# Nanobody recognition of UvrC

A surface built from helices, strands and loops poses a mixed chemical problem: a partner must fit its nonpolar side chains while compensating any polar groups it removes from water. Here that surface belongs to UvrABC system protein C (UvrC) from Gammaproteobacteria, and the binder is a nanobody. Nothing has been assayed; all structures and effects on binding are a model's predictions.

Target sequence: MSDQFDAKAFLKTVTSQPGVYRMYDAGGTVIYVGKAKDLKKRLSSYFRSNLASRKTEALVAQIQQLM

Starting nanobody: EVQLVESGGGVVQPGGSLRLSCAASGFTSNFYADYWYRQAAGIERELIASINPDDSTDYVDSVKGRFTISRDNSENTMYLQMNSLRAEDTGLYYCARLSLTRVGGLPGTFELRFYWGQGTLVTVSS

In silico complex, binder last:
């Protein structure tokens, strides 16, 4: 079955106002509770296209905790 | 239960090709990025390829032009096509997913979750 997900539409539903989010490791433990003045901008930054980004480095650091 | 399961690893000669698959099951979010990592013996795990929620891709220089990440969201499967394989590509290959989920109604709260597969071994030897 082919369902097309619209990432742009999903992002439109994310508020640009202040908000809170949780980050979990692979074991299901909350490792960070984030607060952002612009929630959409903050959450989008974890999904940047540039592999050498600072976000990619943060993901690698969190993985070390689970090895 | 949420799972990522890799397959397609094996033994191949230098210059050969392999296609790795990563089957995803149990995920409820449609907003995610997928990744391939690899780990050689005695070395830290290396991120080598990514595919973003909008299907844009990126690669580290050492695999650029030889490896291609892709996915078929209708099949909940992502792939790594590996061409022109070299001895230094030997290692355990992991798929991974970063998902974003809204909890509750709008505006709701958000969860970022990172998942690992178990790994599939690729050996490049003559």
């Amino acid at each position: 079955m082919s369902d097309q997900f619209d990432a742009k539409a999903f992002l439109k539903t994310v508020t640009s106002q202040p908000g809170v989010y949780r980050m979990y490791d692979a074991g299901g433990t909350v490792i960070y509770v984030g607060k952002a003045k612009d929630l959409k901008k903050r959450l989008s930054s974890y999904f940047r296209s540039n592999l050498a980004s600072r976000k990619t480095e943060a993901l690698v650091a969190q993985i070390q905790q689970l090895m | 239960e949420v799972q990522l399961v890799e397959s397609g690893g094996g033994v191949v000669q230098p210059g050969g090709s392999l296609r790795l698959s990563c089957a995803a099951s149990g995920f409820t979010s449609n907003f995610y990025a997928d990744y391939w990592y690899r780990q050689a013996a005695g070395i830290e795990r290396e991120l080598i390829a990514s595919i973003n929620p909008d299907d844009s891709t990126d690669y580290v220089d050492s695999v650029k032009g030889r490896f291609t990440i892709s996915r078929d969201n209708s099949e909940n499967t992502m792939y790594l096509q590996m061409n022109s394989l070299r001895a230094e590509d030997t290692g355990l290959y992991y798929c991974a997913r970063l998902s974003l989920t809204r909890v509750g109604g709008l505006p709701g709260t958000f969860e970022l979750r990172f998942y690992w597969g178990q790994g599939t071994l690729v050996t490049v030897s003559s």

Numbering runs sequentially along each chain, without an antibody scheme, and residues belong to the nanobody unless assigned to the target. Each mutant is made from, and compared with, the template, meaning the best design so far.

Mutant 1. G108R leaves predicted binding essentially unchanged and is not retained. In CDR3, a glycine with no lasting contact becomes an arginine that hydrogen-bonds to target Q17, while the backbones of R108 and F110 pair with target V20. The cost of ordering and desolvating a long side chain may offset these gains.

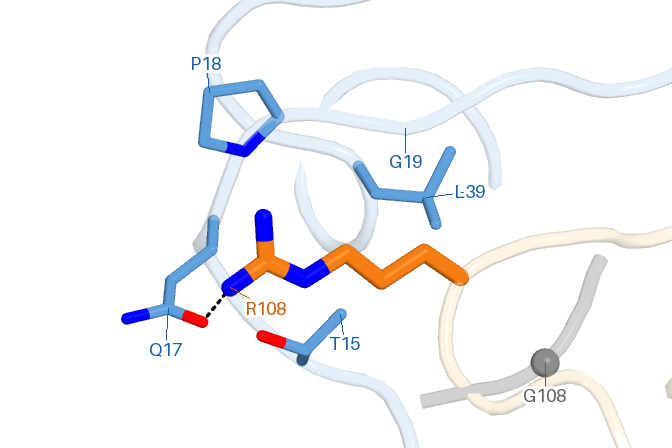
G108R near target Q17, P18 and G19, with the old binder laid onto the new pose; the old side chain is gray, the new one orange and target residues blue. Dashes in these pictures mark polar contacts in a single prediction; some don't hold up in repeat predictions, and the text doesn't count them.

Mutant 2. L98I+R113V+F114R comes out far behind in the prediction, with no reliable bound structure. In the template's CDR3, L98 touches target F47 and L59, R113 lies against target Y24, and F114 covers target L59 and I63. Placing a charge against those aliphatic helix residues is a plausible cause, although the other mutations may contribute.

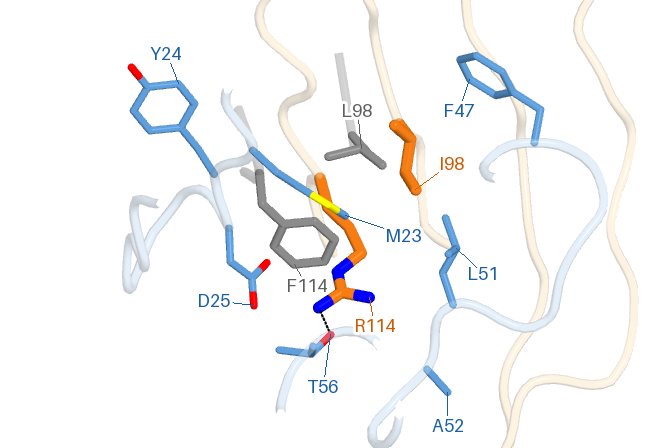
F114R and L98I, with target Y24, F47, L51 and T56.

Mutant 3. D55G+G108R+E111D is favored by the calculation and becomes the template. The shorter acid at 111 trades a hydrogen bond to target Y24 for a salt bridge with target R22, still resting on the tyrosine. R108 again engages target Q17 and V20, and G55 in CDR2 grazes target Q4. Since G108R alone is neutral, the gain presumably needs at least one of its companions.

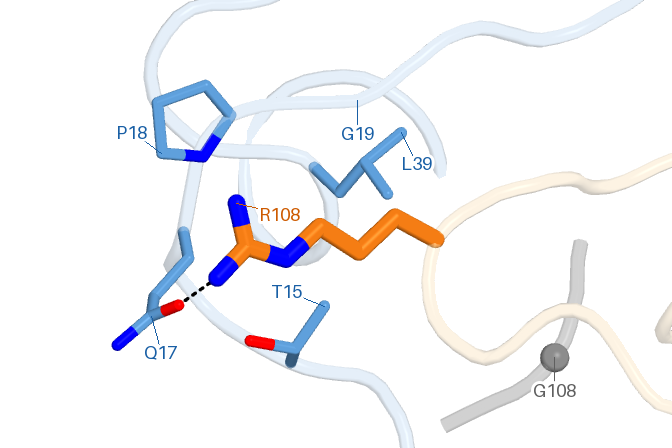
G108R beside target T15, Q17 and P18, with the old binder superposed on the new pose.

Mutant 4. F31H+D111R+R113G is predicted to weaken binding greatly, and the complex cannot be modelled with confidence. F31 in CDR1 normally sits among target A7, F10, L11 and F47, a nonpolar setting that should suit histidine less well. Arginine at 111 would face the like charge of target R22, and glycine at 113 removes a side chain that rests on target Y24.

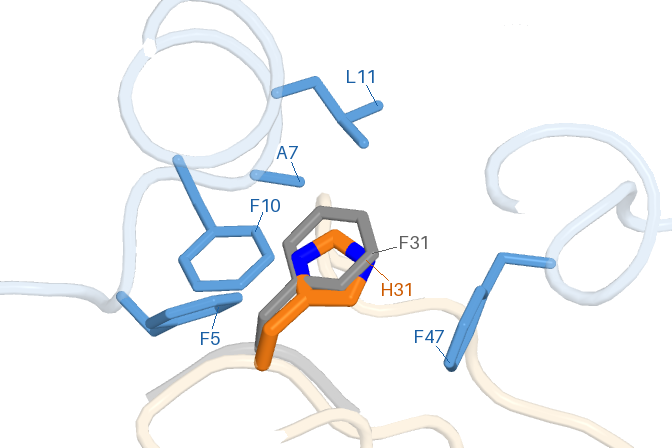
F31H among target A7, F10, L11 and F47.

Mutant 5. Y35H+L100E+R108F is strongly disfavored by the calculation, which finds no convincing placement. In the template, Y35 meets target T56, R108 hydrogen-bonds to target Q17, and L100 in CDR3 nestles against target F10, L43 and F47. Burying a carboxylate among those hydrocarbon groups is probably the heaviest cost.

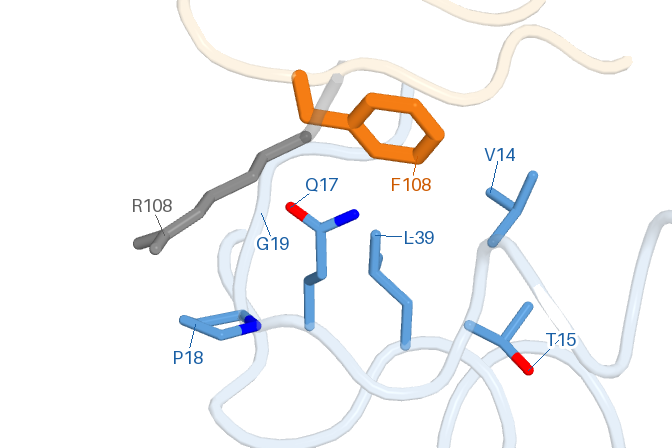
R108F near target T15, Q17 and P18.

Mutant 6. With P53I+R108G+F110Y, predicted binding is reduced. Residue 53 in CDR2 shifts from target F47 to target A7, and G108 gives up the arginine's contacts. Y110 still lies against target V14, L39 and L43, but neither 108 nor 110 now pairs with the backbone of target V20. Fraying of this strand pairing may explain part of the loss.

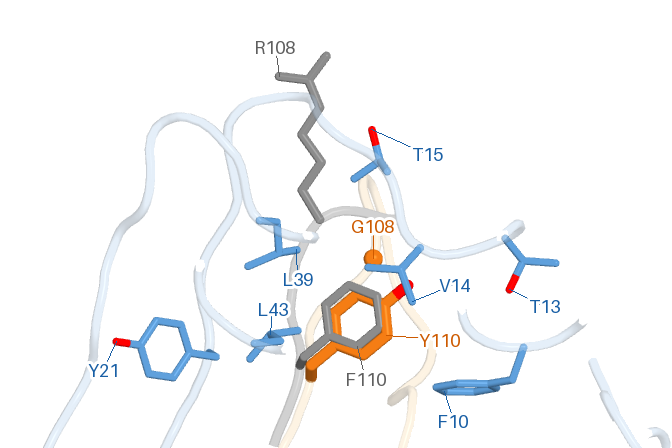
F110Y and R108G, with target V14, T15, L39 and L43.

Mutant 7. F31W is computed to be unfavorable. The indole reaches the same target residues as the phenyl ring, A7, F10, L11 and F47. Elsewhere, however, R102 loses a hydrogen bond to target T13, T109 leaves target V20, and N73 leaves target D3. The larger ring seems to fit only by disturbing the rest of the interface.

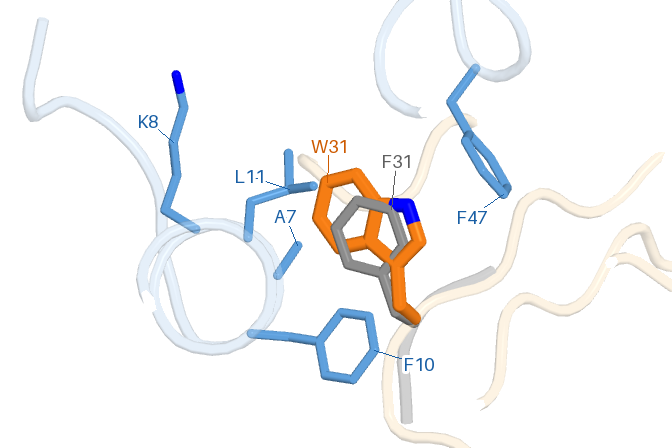
F31W against target A7, F10, L11 and F47.

Mutant 8. N30S+Y32H+R108G falls behind the template in the prediction. The two CDR1 positions have little contact with the target before or after mutation. G108 keeps the backbone bond to target V20 but loses the interactions with target Q17. That loss may matter, though a change in CDR1 conformation could also be responsible.

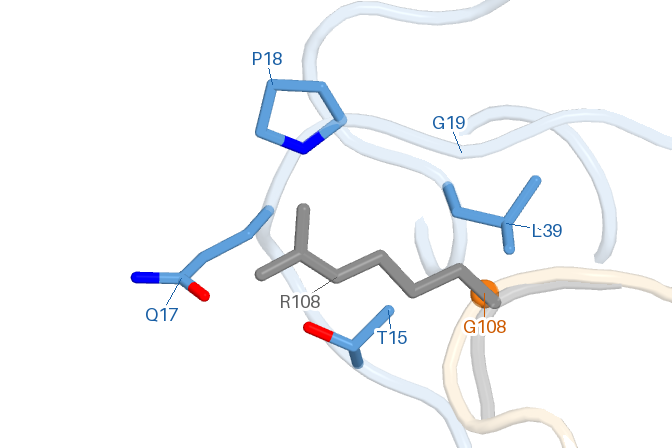
R108G beside target Q17, P18 and G19.

Mutant 9. For F31I+D58Y+L100V, predicted binding drops sharply, and no dependable pose emerges. F31 and L100 both bear on target F10 and F47, so smaller, β-branched replacements could leave a shared cavity despite remaining nonpolar. D58 in CDR2 only brushes target S49 and N50, and the effect of tyrosine there cannot be separated.

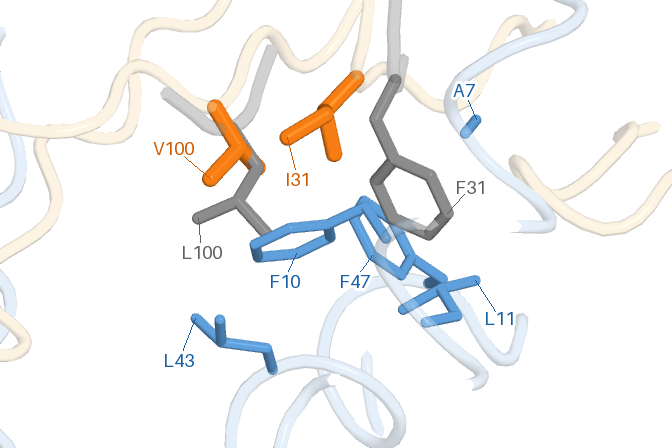
F31I and L100V around target F10, L43 and F47.

Mutant 10. N52E+D58E+L112D is computed to be highly unfavorable, leaving the binding geometry unresolved. L112 in CDR3 ordinarily contacts target Y21, M23, L43, Y46 and F47, while its backbone pairs with target R22 and Y24. Aspartate would be costly to desolvate there, which probably outweighs the two peripheral CDR2 mutations.

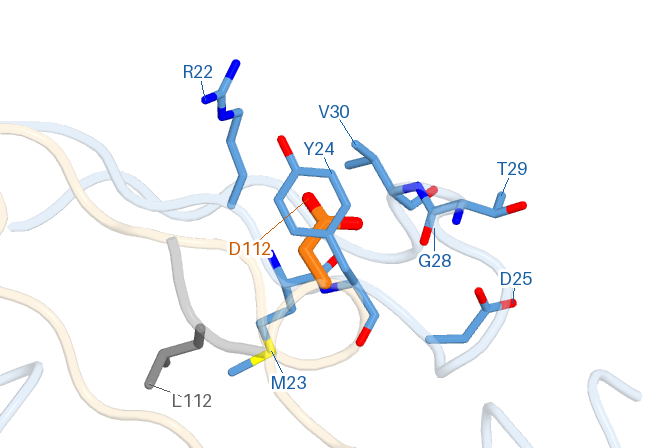
L112D near target R22, M23 and Y24, with the mutant laid onto the earlier design's pose.

Mutant 11. D54F is predicted to strengthen binding and is carried forward. An aspartate in CDR2 that scarcely reaches target Q4 gives way to a ring lying on the helix at target A7 and K8. The alanine methyl and lysine methylenes likely offer it a nonpolar ledge. F31 also gains target F5 and S50 bonds to the backbone of target S49, although contacts with target L59 and V60 are lost.

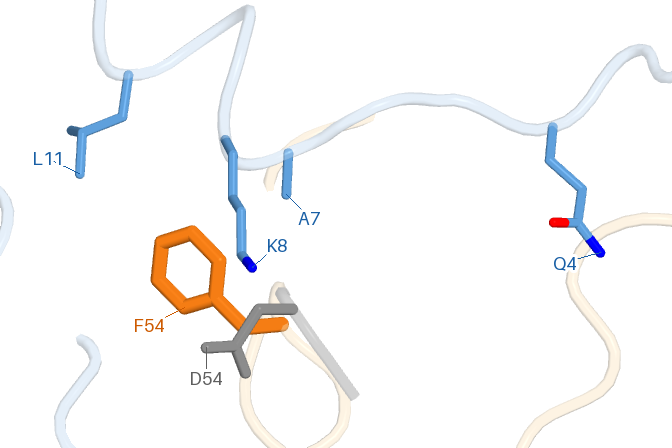
D54F beside target Q4, A7, K8 and L11.

Mutant 12. N30S makes no appreciable difference to predicted binding, so the template stands. Residues 30 and 31 both release target F5, while R71 gains a salt bridge and N73 a hydrogen bond with target D3. These changes may cancel, or contacts near the target's N-terminus may simply count for little.

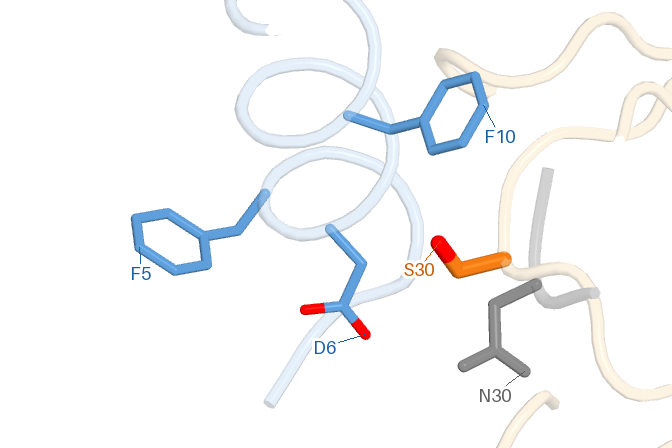
N30S near target F5, D6 and F10.

Mutant 13. Y32D+A33E+F54Y is disfavored by the calculation. Y54 preserves the contacts with target A7 and K8, and E33 stays on target F47 while adding a hydrogen bond to the backbone of target R48. However, S50 and N52 lose their hold on target S49. Two new acids beside the target's F47 ring may cost more in desolvation than the added bond repays.

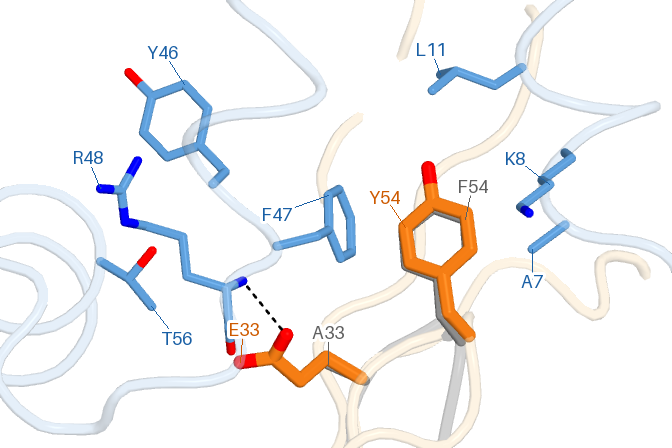
F54Y and A33E, with target A7, K8, F47 and R48.

Mutant 14. F31R+S56D+R108G greatly reduces predicted binding and yields no trustworthy structure. A guanidinium group is a poor chemical match for target F5, A7, F10, L11 and F47, which surround F31, making that mutation the leading suspect. R108G also removes a side chain that leans on target T15, whereas S56 has only a glancing contact with target S49.

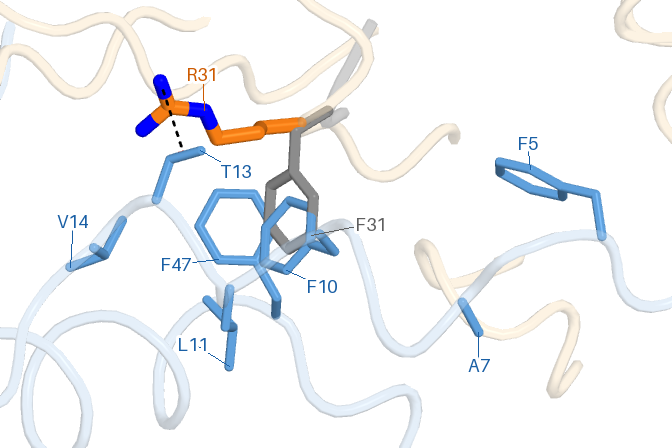
F31R among target F5, F10, L11 and F47.

Mutant 15. S56N comes out about level in the prediction and is not kept. Serine and asparagine alike just skim target S49, as expected for small polar residues at an exposed rim. New contacts elsewhere, including a hydrogen bond from R108 to target Q17, bring no evident benefit.

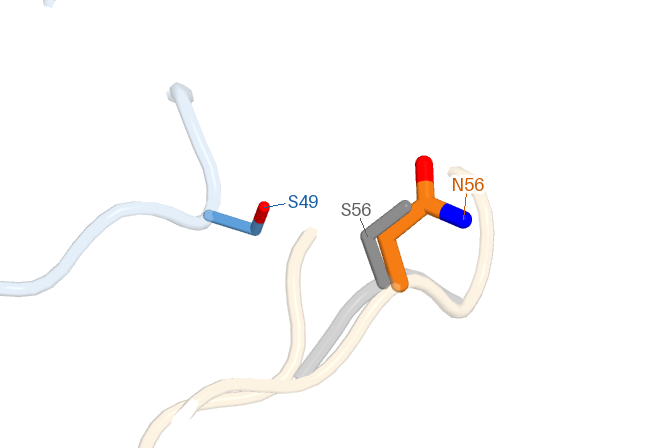
S56N next to target S49.

Mutant 16. N30S+F31R+F54L trails far behind in the prediction. R31 hydrogen-bonds to target T13 and still touches target F10, but abandons target F5, A7, L11 and F47. L54 fails to hold the ledge at target A7 and K8. Because N30S alone is neutral, the loss of one or both aromatic rings is the likely cause.

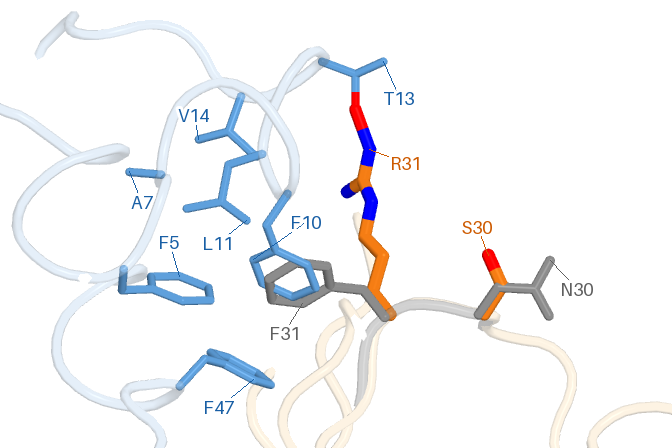
F31R and N30S, with target F5, F10, T13 and F47.

Mutant 17. N30W+A33S+L112G is predicted to weaken binding severely, with no credible docking arrangement. Glycine would empty the space that L112 fills between the target's strand and helix, and could loosen the paired backbone. Altering N30 and A33, which touch target F5 and F47 respectively, may add to the penalty.

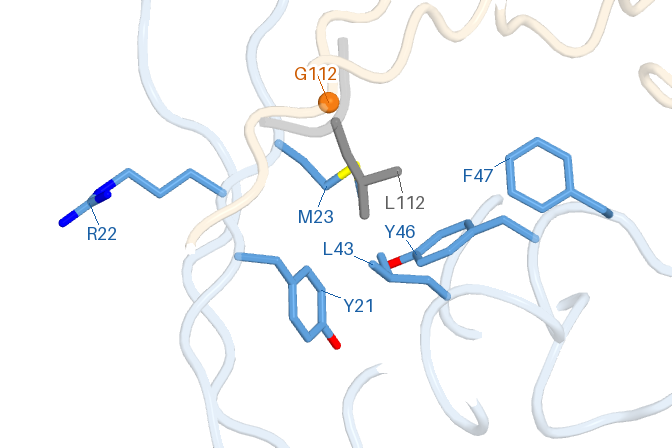
L112G amid target Y21, M23, L43, Y46 and F47.

Mutant 18. Y32W+S99T+T109E comes out ahead in the prediction and becomes the template. Whereas Y32 hardly reaches target F47, W32 lies against target F5, taking over from N30 and F31. Residue 99 remains marginal, and residue 109 stays on target V20. R108 settles against target Q17, while D111 loses its salt bridge to target R22. The new aromatic contact is an attractive explanation, but no mutant isolates it.

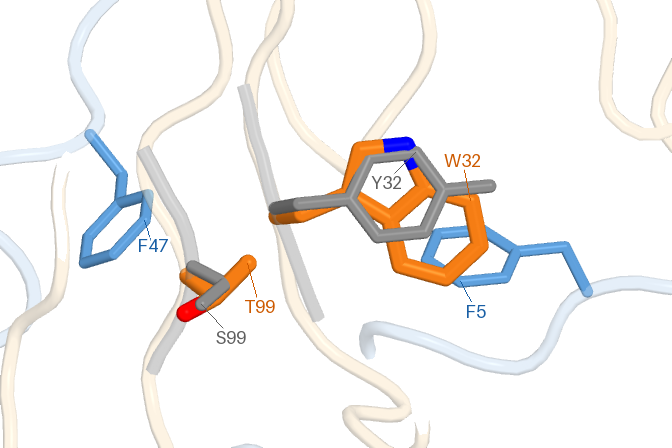
Y32W and S99T, with target F5 and F47.

Mutant 19. F54Q+D111I+R113L is heavily disfavored by the calculation. F54 spans target A7, K8 and L11 in this template, but glutamine retains only target A7. I111 and L113 both remain against target Y24, though the hydrogen bond from D111 is gone. Uncovering the helix and removing polar groups from the CDR3 strand may both contribute.

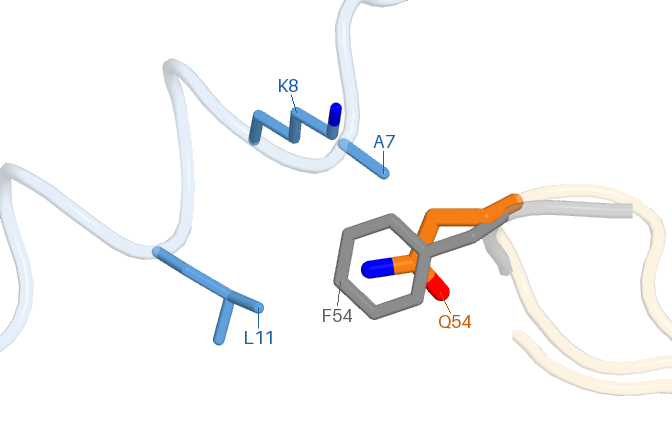
F54Q beside target A7, K8 and L11.

The best design overall is mutant 18, which carries Y32W+D54F+D55G+S99T+G108R+T109E+E111D. It comes out far ahead of the starting nanobody in the prediction, and its interface is modelled with moderate confidence.

Final nanobody: EVQLVESGGGVVQPGGSLRLSCAASGFTSNFWADYWYRQAAGIERELIASINPFGSTDYVDSVKGRFTISRDNSENTMYLQMNSLRAEDTGLYYCARLTLTRVGGLPREFDLRFYWGQGTLVTVSS

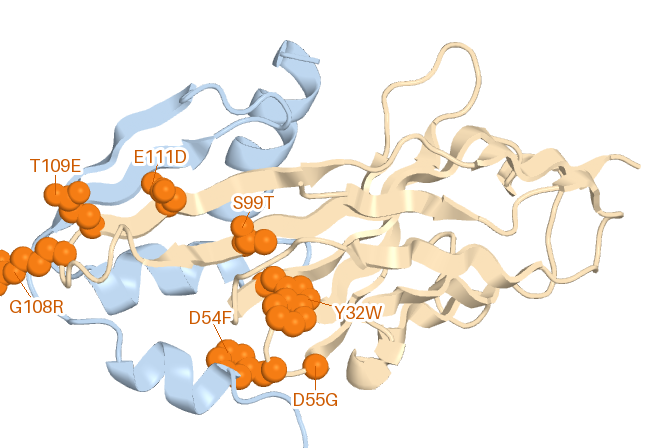
The whole final complex, with the target pale blue, the binder pale orange and side chains that differ from the start as orange spheres.

The predictions favor a binder that covers the hydrophobic patch around target F10, L43 and F47 with well-fitted nonpolar side chains: phenylalanine at 31 and leucine at 100 and 112, flanked by L98, F110 and F114. Size appears to matter, since even tryptophan is disfavored at 31. Phenylalanine at 54 extends this cover to target A7, K8 and L11, the clearest predicted gain from a single mutation, and tryptophan at 32 may do likewise at target F5.

The favored designs also pair the CDR3 backbone from 108 to 114 with the target strand at V20, R22 and Y24. They carry arginine at 108 and aspartate at 111, though neither is shown to help alone, and the salt bridge appears dispensable. Positions 30 and 56 tolerate exchange between serine and asparagine. Although most of the evidence comes from combined mutations, the calculations argue against charged or undersized residues at 31, 100 and 112, a charge at 114, and a polar, nonaromatic side chain at 54.